# Substitutions in a minibinder against a septin-type G domain

The target is a septin-type G domain-containing protein from Bilateria.

Target sequence: MIYLNINKDESFKIIGDFIDEQFQSYLDEELKIKRNLANYHDTRIHVCLYFINPTGHSLKALDLVTMKYLDMKVNIIPIIAKSDTISKNELQRFKQNILNELNSAGIKIYRFPVDDETLAEENLKANNLLPLAIVGSNETVKVGNQYVRARQYPWGVVQVENENHCDFKKLRDSLIEKNMLDLIETTHSKHYEIFRRNRLTELGLTDSVDGKQVSISDTLEMKRNELRKELEKREQQLKEKFIEKVKEKELDLKESEKQINEQLTDIKKQYKDQKDKCDEKWRLLEQEMNVFEQRKRANMETIKKGAKKK

Starting binder sequence: SDDEELIRRYYEYFKRLGVNFSIVGNDSAVIAVFSLNRSREANYEILEGLADFVEEVPDGVSFVLRS

All structures and outcomes here are computed predictions, and none has been checked by experiment.

1. Could changing Arg9 to Phe and Glu55 to Gln cost the binder some of its grip? No, the predicted grip tightens. Glu55, in binder helix 2, forms a salt bridge with target Arg151 but lies near the negative Asp84. Neutral Gln gives up that bridge and hydrogen-bonds to Asp84, while binder Glu56 pairs with Arg151. Phe9, in helix 1, makes no lasting contact, so relief of repulsion is the likelier cause, though neither substitution is tested alone. This candidate becomes the parent, the design on which further substitutions are made.

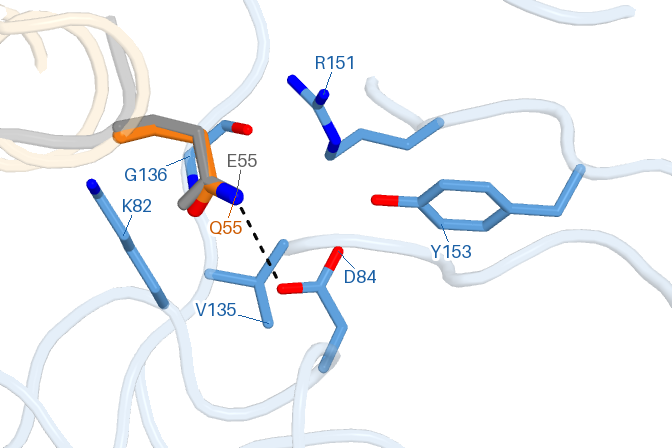
Binder Glu55 to Gln near target Lys82, Asp84 and Arg151, with the old side chain gray, the new one orange and target residues blue. Throughout, dashed lines are the polar contacts of just the one model drawn; the text counts only contacts that most of the models share.

2. Is Ser22 to Leu harmful or helpful? Helpful, the prediction says. In binder strand 1, Ser22 only grazes target Tyr3, whereas Leu nestles against target Ile14, Ile15 and Phe18. Covering this hydrophobic patch with a larger nonpolar side chain probably explains the gain. The candidate becomes the parent.

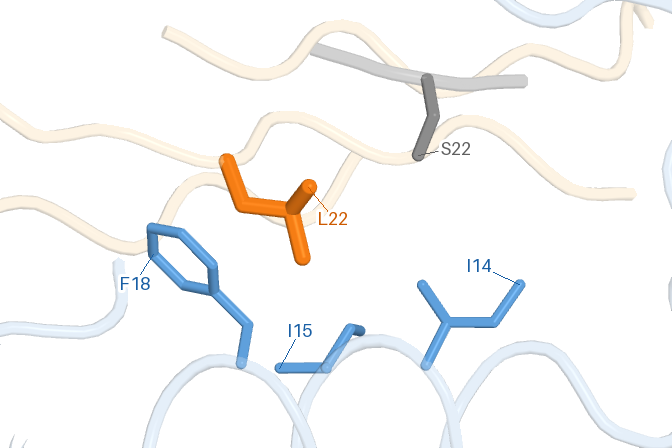
Binder Ser22 to Leu beside target Ile14, Ile15 and Phe18, with the old binder overlaid on the new pose.

3. Consider Ser62 to Lys with Val64 to Tyr. Does the pair raise, lower, or preserve binding? It preserves predicted binding. Binder loop residue 62 trades contact with target Lys8 for hydrogen bonds to Asn5 and Asn7. In strand 3, Tyr64 keeps valine's backbone pairing with target Tyr3 and contact with Ile14, but loses Ile6. Gains and losses may cancel, and the parent stays.

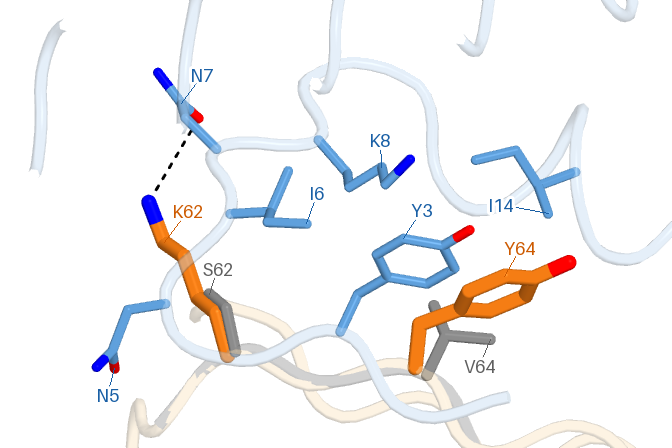
Binder Ser62 to Lys and Val64 to Tyr near target Tyr3, Asn5, Asn7 and Ile14.

4. What's the binding verdict on Asp59 to Glu? Indifferent: no real change is predicted. In a binder loop, Asp59 hydrogen-bonds to target Asn53 and forms a salt bridge with Lys82. The longer Glu still touches Asn53 but bonds to target Thr55 instead, apparently an even trade. The parent keeps Asp.

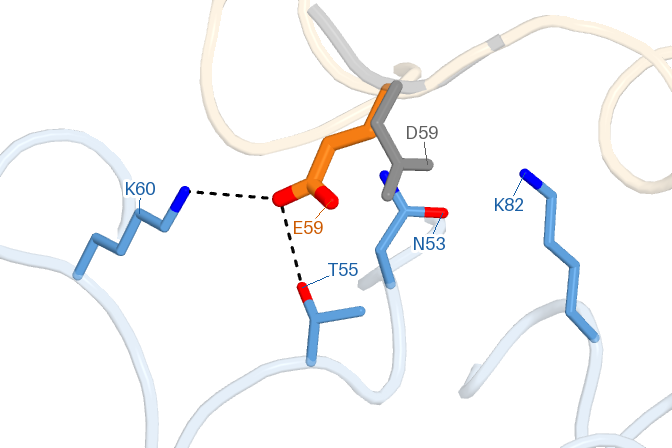
Binder Asp59 to Glu among target Asn53, Thr55, Lys60 and Lys82.

5. Is Asn43 to Asp positive, negative, or null for affinity? Null, by prediction. Both side chains rest against target Ile176 from binder helix 2, and their similar shape may matter more than their charge. The parent is retained.

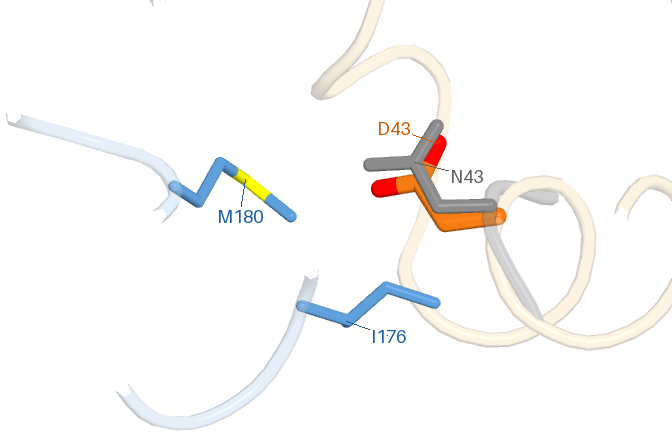
Binder Asn43 to Asp beside target Ile176 and Met180.

6. True or false: Leu36 to Gly strengthens binding? False; modelled binding gets weaker. From a binder loop, Leu36 reaches target His46, Val47, Met180, Leu183 and Ile184. Gly keeps the backbone hydrogen bond to His46 but loses all that packing, probably leaving a largely hydrophobic pocket empty. Leu stays.

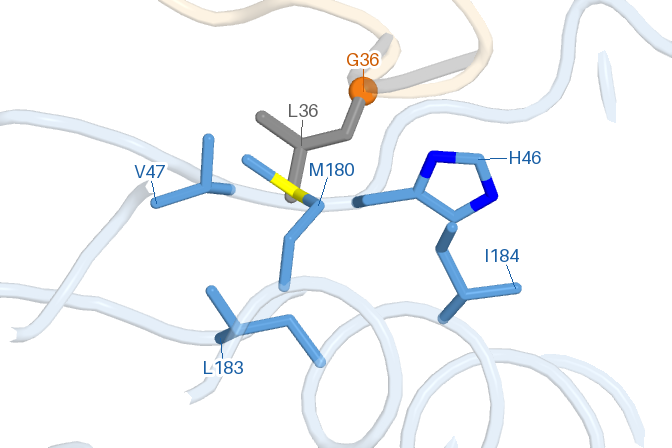
Binder Leu36 to Gly with target His46, Val47, Met180, Leu183 and Ile184.

7. Could Tyr11 to Asn loosen the binder's grip? No, the computed grip stays as before. Tyr11, in binder helix 1, lies against target Met1 and Ile2 and hydrogen-bonds to the Met1 backbone. Asn holds only Ile2, which binder Ile7 now also touches, perhaps compensating. The parent stands.

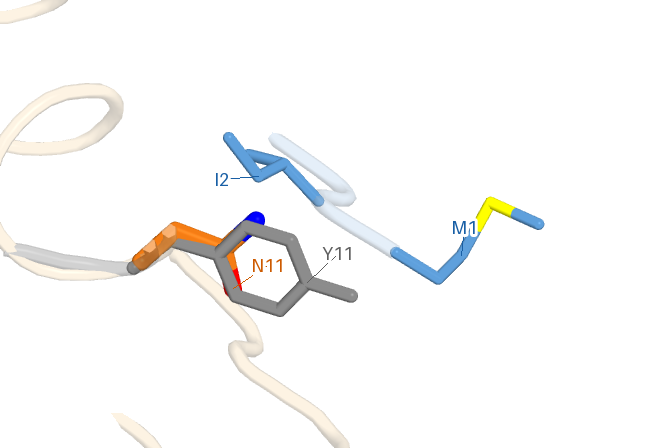
Binder Tyr11 to Asn beside target Met1 and Ile2.

8. Is Tyr10 to Asn with Ser62 to Ala harmful or helpful? Severely harmful, according to the prediction. In the parent, Tyr10 of helix 1 hydrogen-bonds to target Asn138, and loop residue Ser62 touches target Lys8. The candidate cannot be placed reliably on the target, so contacts cannot explain the drop or assign it to either substitution. Both are discarded.

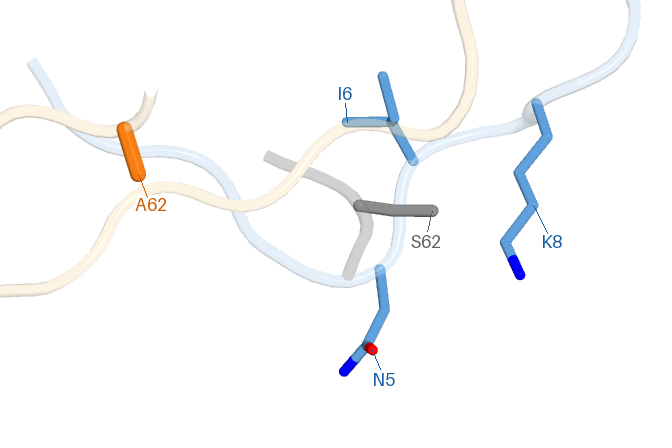
Binder Ser62 to Ala near target Asn5, Ile6 and Lys8, with the candidate overlaid on the parent's pose.

9. Consider Asn43 to Glu with Val54 to Met. Does binding rise, fall, or hold? It is predicted to hold. Both positions in binder helix 2 keep their partners: target Ile176 for residue 43, and target Phe51 and Ala81 for residue 54. Longer side chains seem to fit without adding anything, and neither is kept.

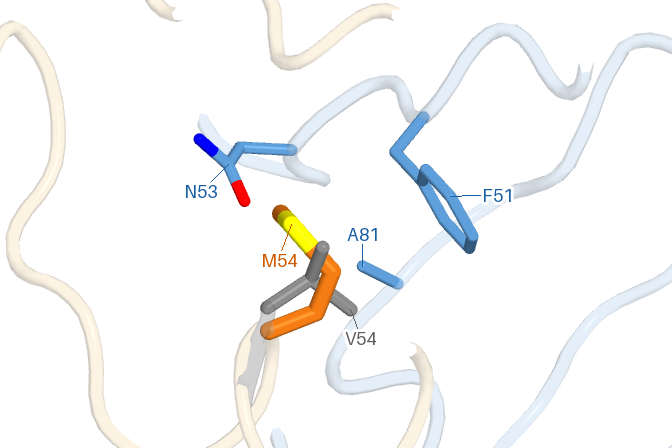
Binder Val54 to Met near target Phe51, Asn53 and Ala81, with the old binder overlaid on the new pose.

10. What's the verdict on Phe9 to Arg with Asn37 to Arg? Indifferent: expected binding hardly moves, and the parent stays. In its binder loop, Arg37 loses asparagine's hydrogen bond to the target Asp42 backbone and its contact with His46, and merely brushes Met180. Binder residue 9 has no stable partner either way. Restoring Arg there without evident cost suggests that Gln55 supplies the first candidate's gain.

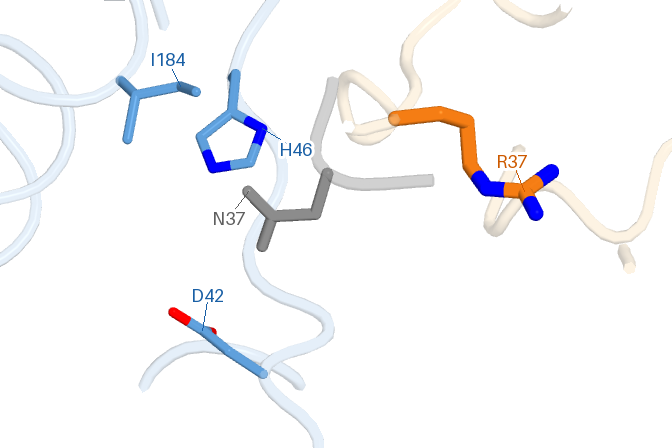
Binder Asn37 to Arg near target Asp42, His46 and Ile184.

11. Does Leu36 to Phe rate as positive, negative, or null for affinity? Null, in the model. Phe keeps the binder loop's backbone bond to target His46 and fills the same pocket around Val47, Met180, Leu183 and Ile184. Set beside the Gly result, this suggests that the pocket needs hydrophobic bulk and that Leu, which stays, provides enough.

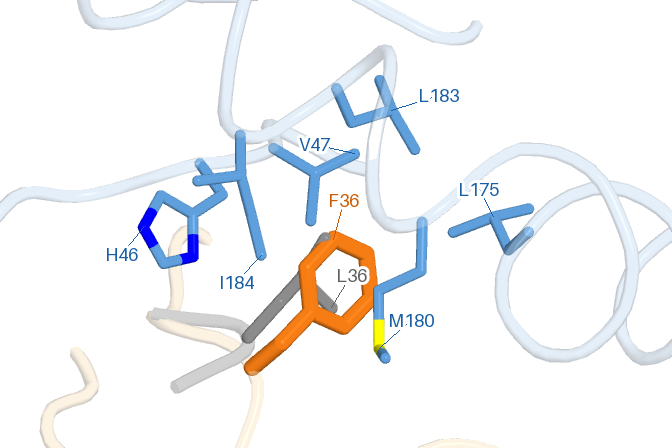
Binder Leu36 to Phe among target His46, Val47, Met180, Leu183 and Ile184.

12. True or false: Val24 to Thr with Arg40 to His strengthens binding? False; predicted binding weakens. In binder strand 1, the more polar Thr nearly loses valine's contact with target Ile15. In helix 2, His leans on target Ile176 and Met180 but lacks arginine's salt bridge to Glu177. Either loss could be responsible, and the parent is kept.

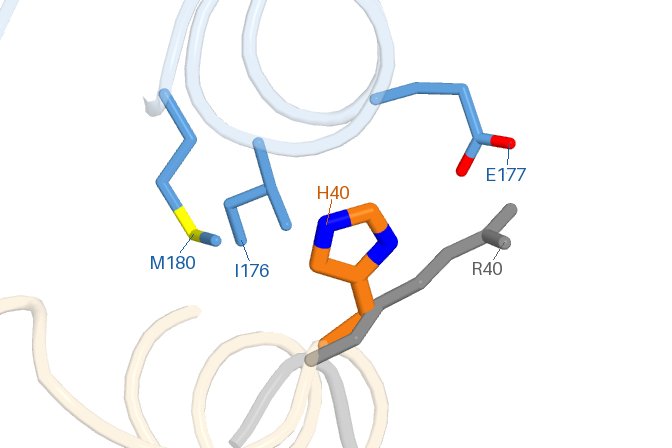
Binder Arg40 to His beside target Ile176, Glu177 and Met180.

13. Could Asn37 to Arg with Ser62 to Asn cost the binder some grip? No, the modelled grip is much the same. Binder Arg37 again gives up target Asp42 and His46, while Asn62 touches target Lys8 just as Ser does. Both loop positions appear tolerant of these polar replacements. The parent is unchanged.

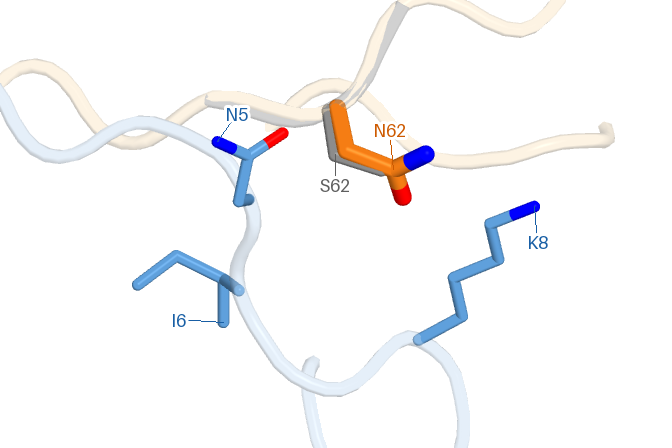
Binder Ser62 to Asn near target Asn5, Ile6 and Lys8.

14. Is Val30 to Ile harmful or helpful? Neither, as computed. In binder strand 2, both residues pair backbones with target Phe51 and pack against it. Both are branched, strand-friendly residues, and the extra carbon finds no new partner. Val stays.

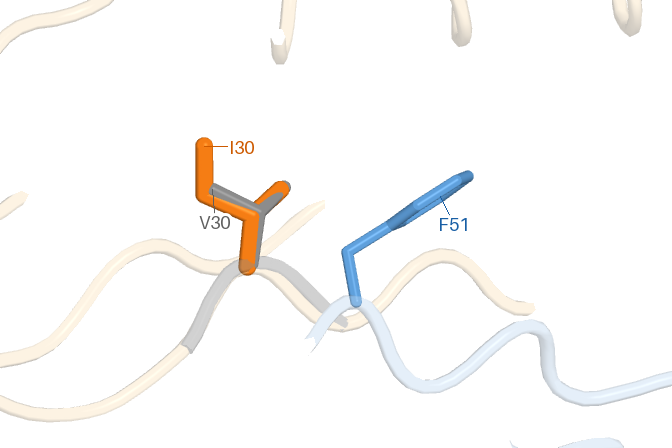
Binder Val30 to Ile beside target Phe51.

15. Consider Ala32 to Phe with Leu65 to Lys. Do they raise, lower, or preserve binding? They preserve it, in the prediction. Residue 32, in binder strand 2, holds target Leu49 through the backbone, which may be why a large ring changes little. In strand 3, Lys65 loses leucine's contact with target Ile2 at no evident net cost. The parent remains.

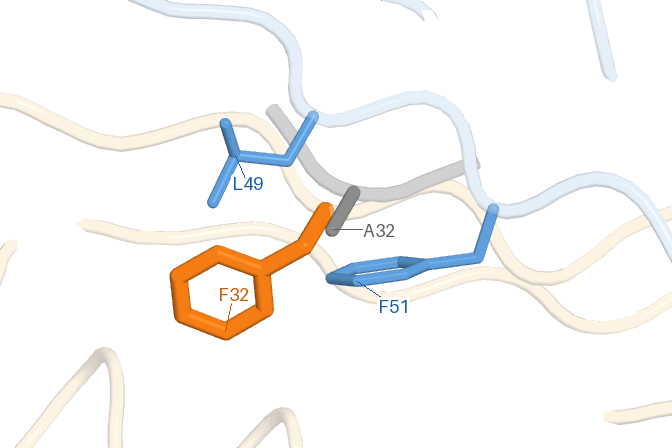
Binder Ala32 to Phe beside target Leu49 and Phe51.

16. What's the binding verdict on Gln55 to Trp with Arg66 to Asn? Unfavorable: weaker binding is predicted. In binder helix 2, Trp still hydrogen-bonds to target Asp84 and adds contact with Val135, but loses the bond to the Gly136 backbone. In strand 3, Asn66 still touches target Phe18 but loses the salt bridge to Glu21 and the backbone pairing with Met1. The two effects cannot be separated, and neither substitution is kept.

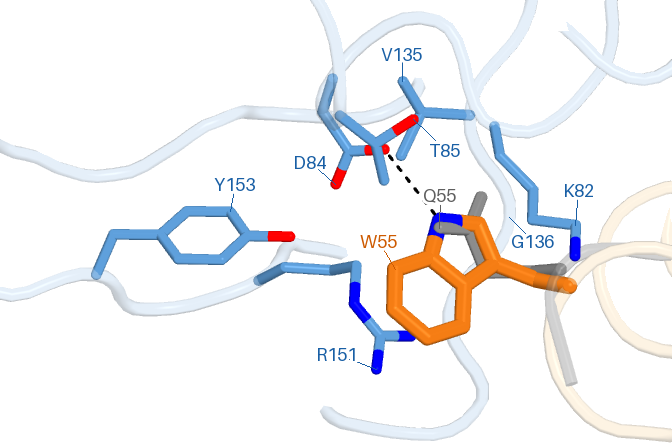
Binder Gln55 to Trp among target Lys82, Asp84, Val135, Gly136 and Arg151.

The best design overall is candidate 2, which carries Arg9 to Phe, Ser22 to Leu and Glu55 to Gln. It is predicted to bind far better than the starting design, with a confidently modelled interface.

Final binder sequence: SDDEELIRFYYEYFKRLGVNFLIVGNDSAVIAVFSLNRSREANYEILEGLADFVQEVPDGVSFVLRS

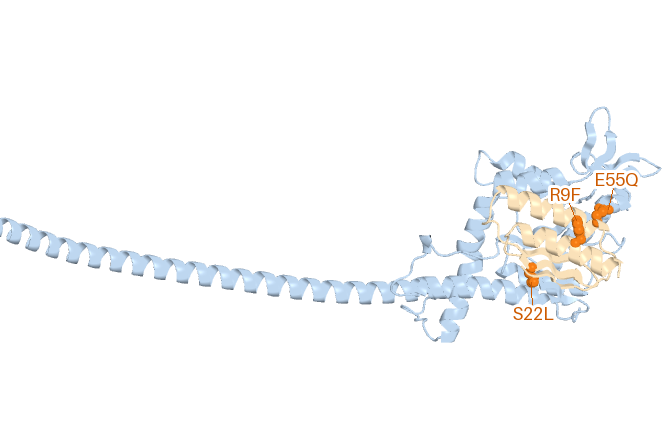
The final complex, with the target pale blue, the binder pale orange and side chains that differ from the start as orange spheres.

The predictions favor a binder that pairs backbones with the target's strands, through binder residues 30, 32, 34, 64 and 66, and covers its hydrophobic patches. That means Leu at 22 against target Ile14, Ile15 and Phe18, and Leu or Phe at 36 against target Met180, Leu183 and Ile184. Binder Leu47 covers another patch around target Phe168 and Leu175, though it is never varied. Near target Asp84, neutral Gln at 55 appears preferable to Glu.

The predictions disfavor stripping the side chain from binder position 36. Less certainly, since the evidence comes from paired substitutions, they favor keeping Tyr10, nonpolar Val24, and the salt-bridging Arg40 and Arg66, and avoiding Trp at 55 and Ala at 62. Extra bulk at binder positions 30, 32, 54 and 64 shows no predicted benefit.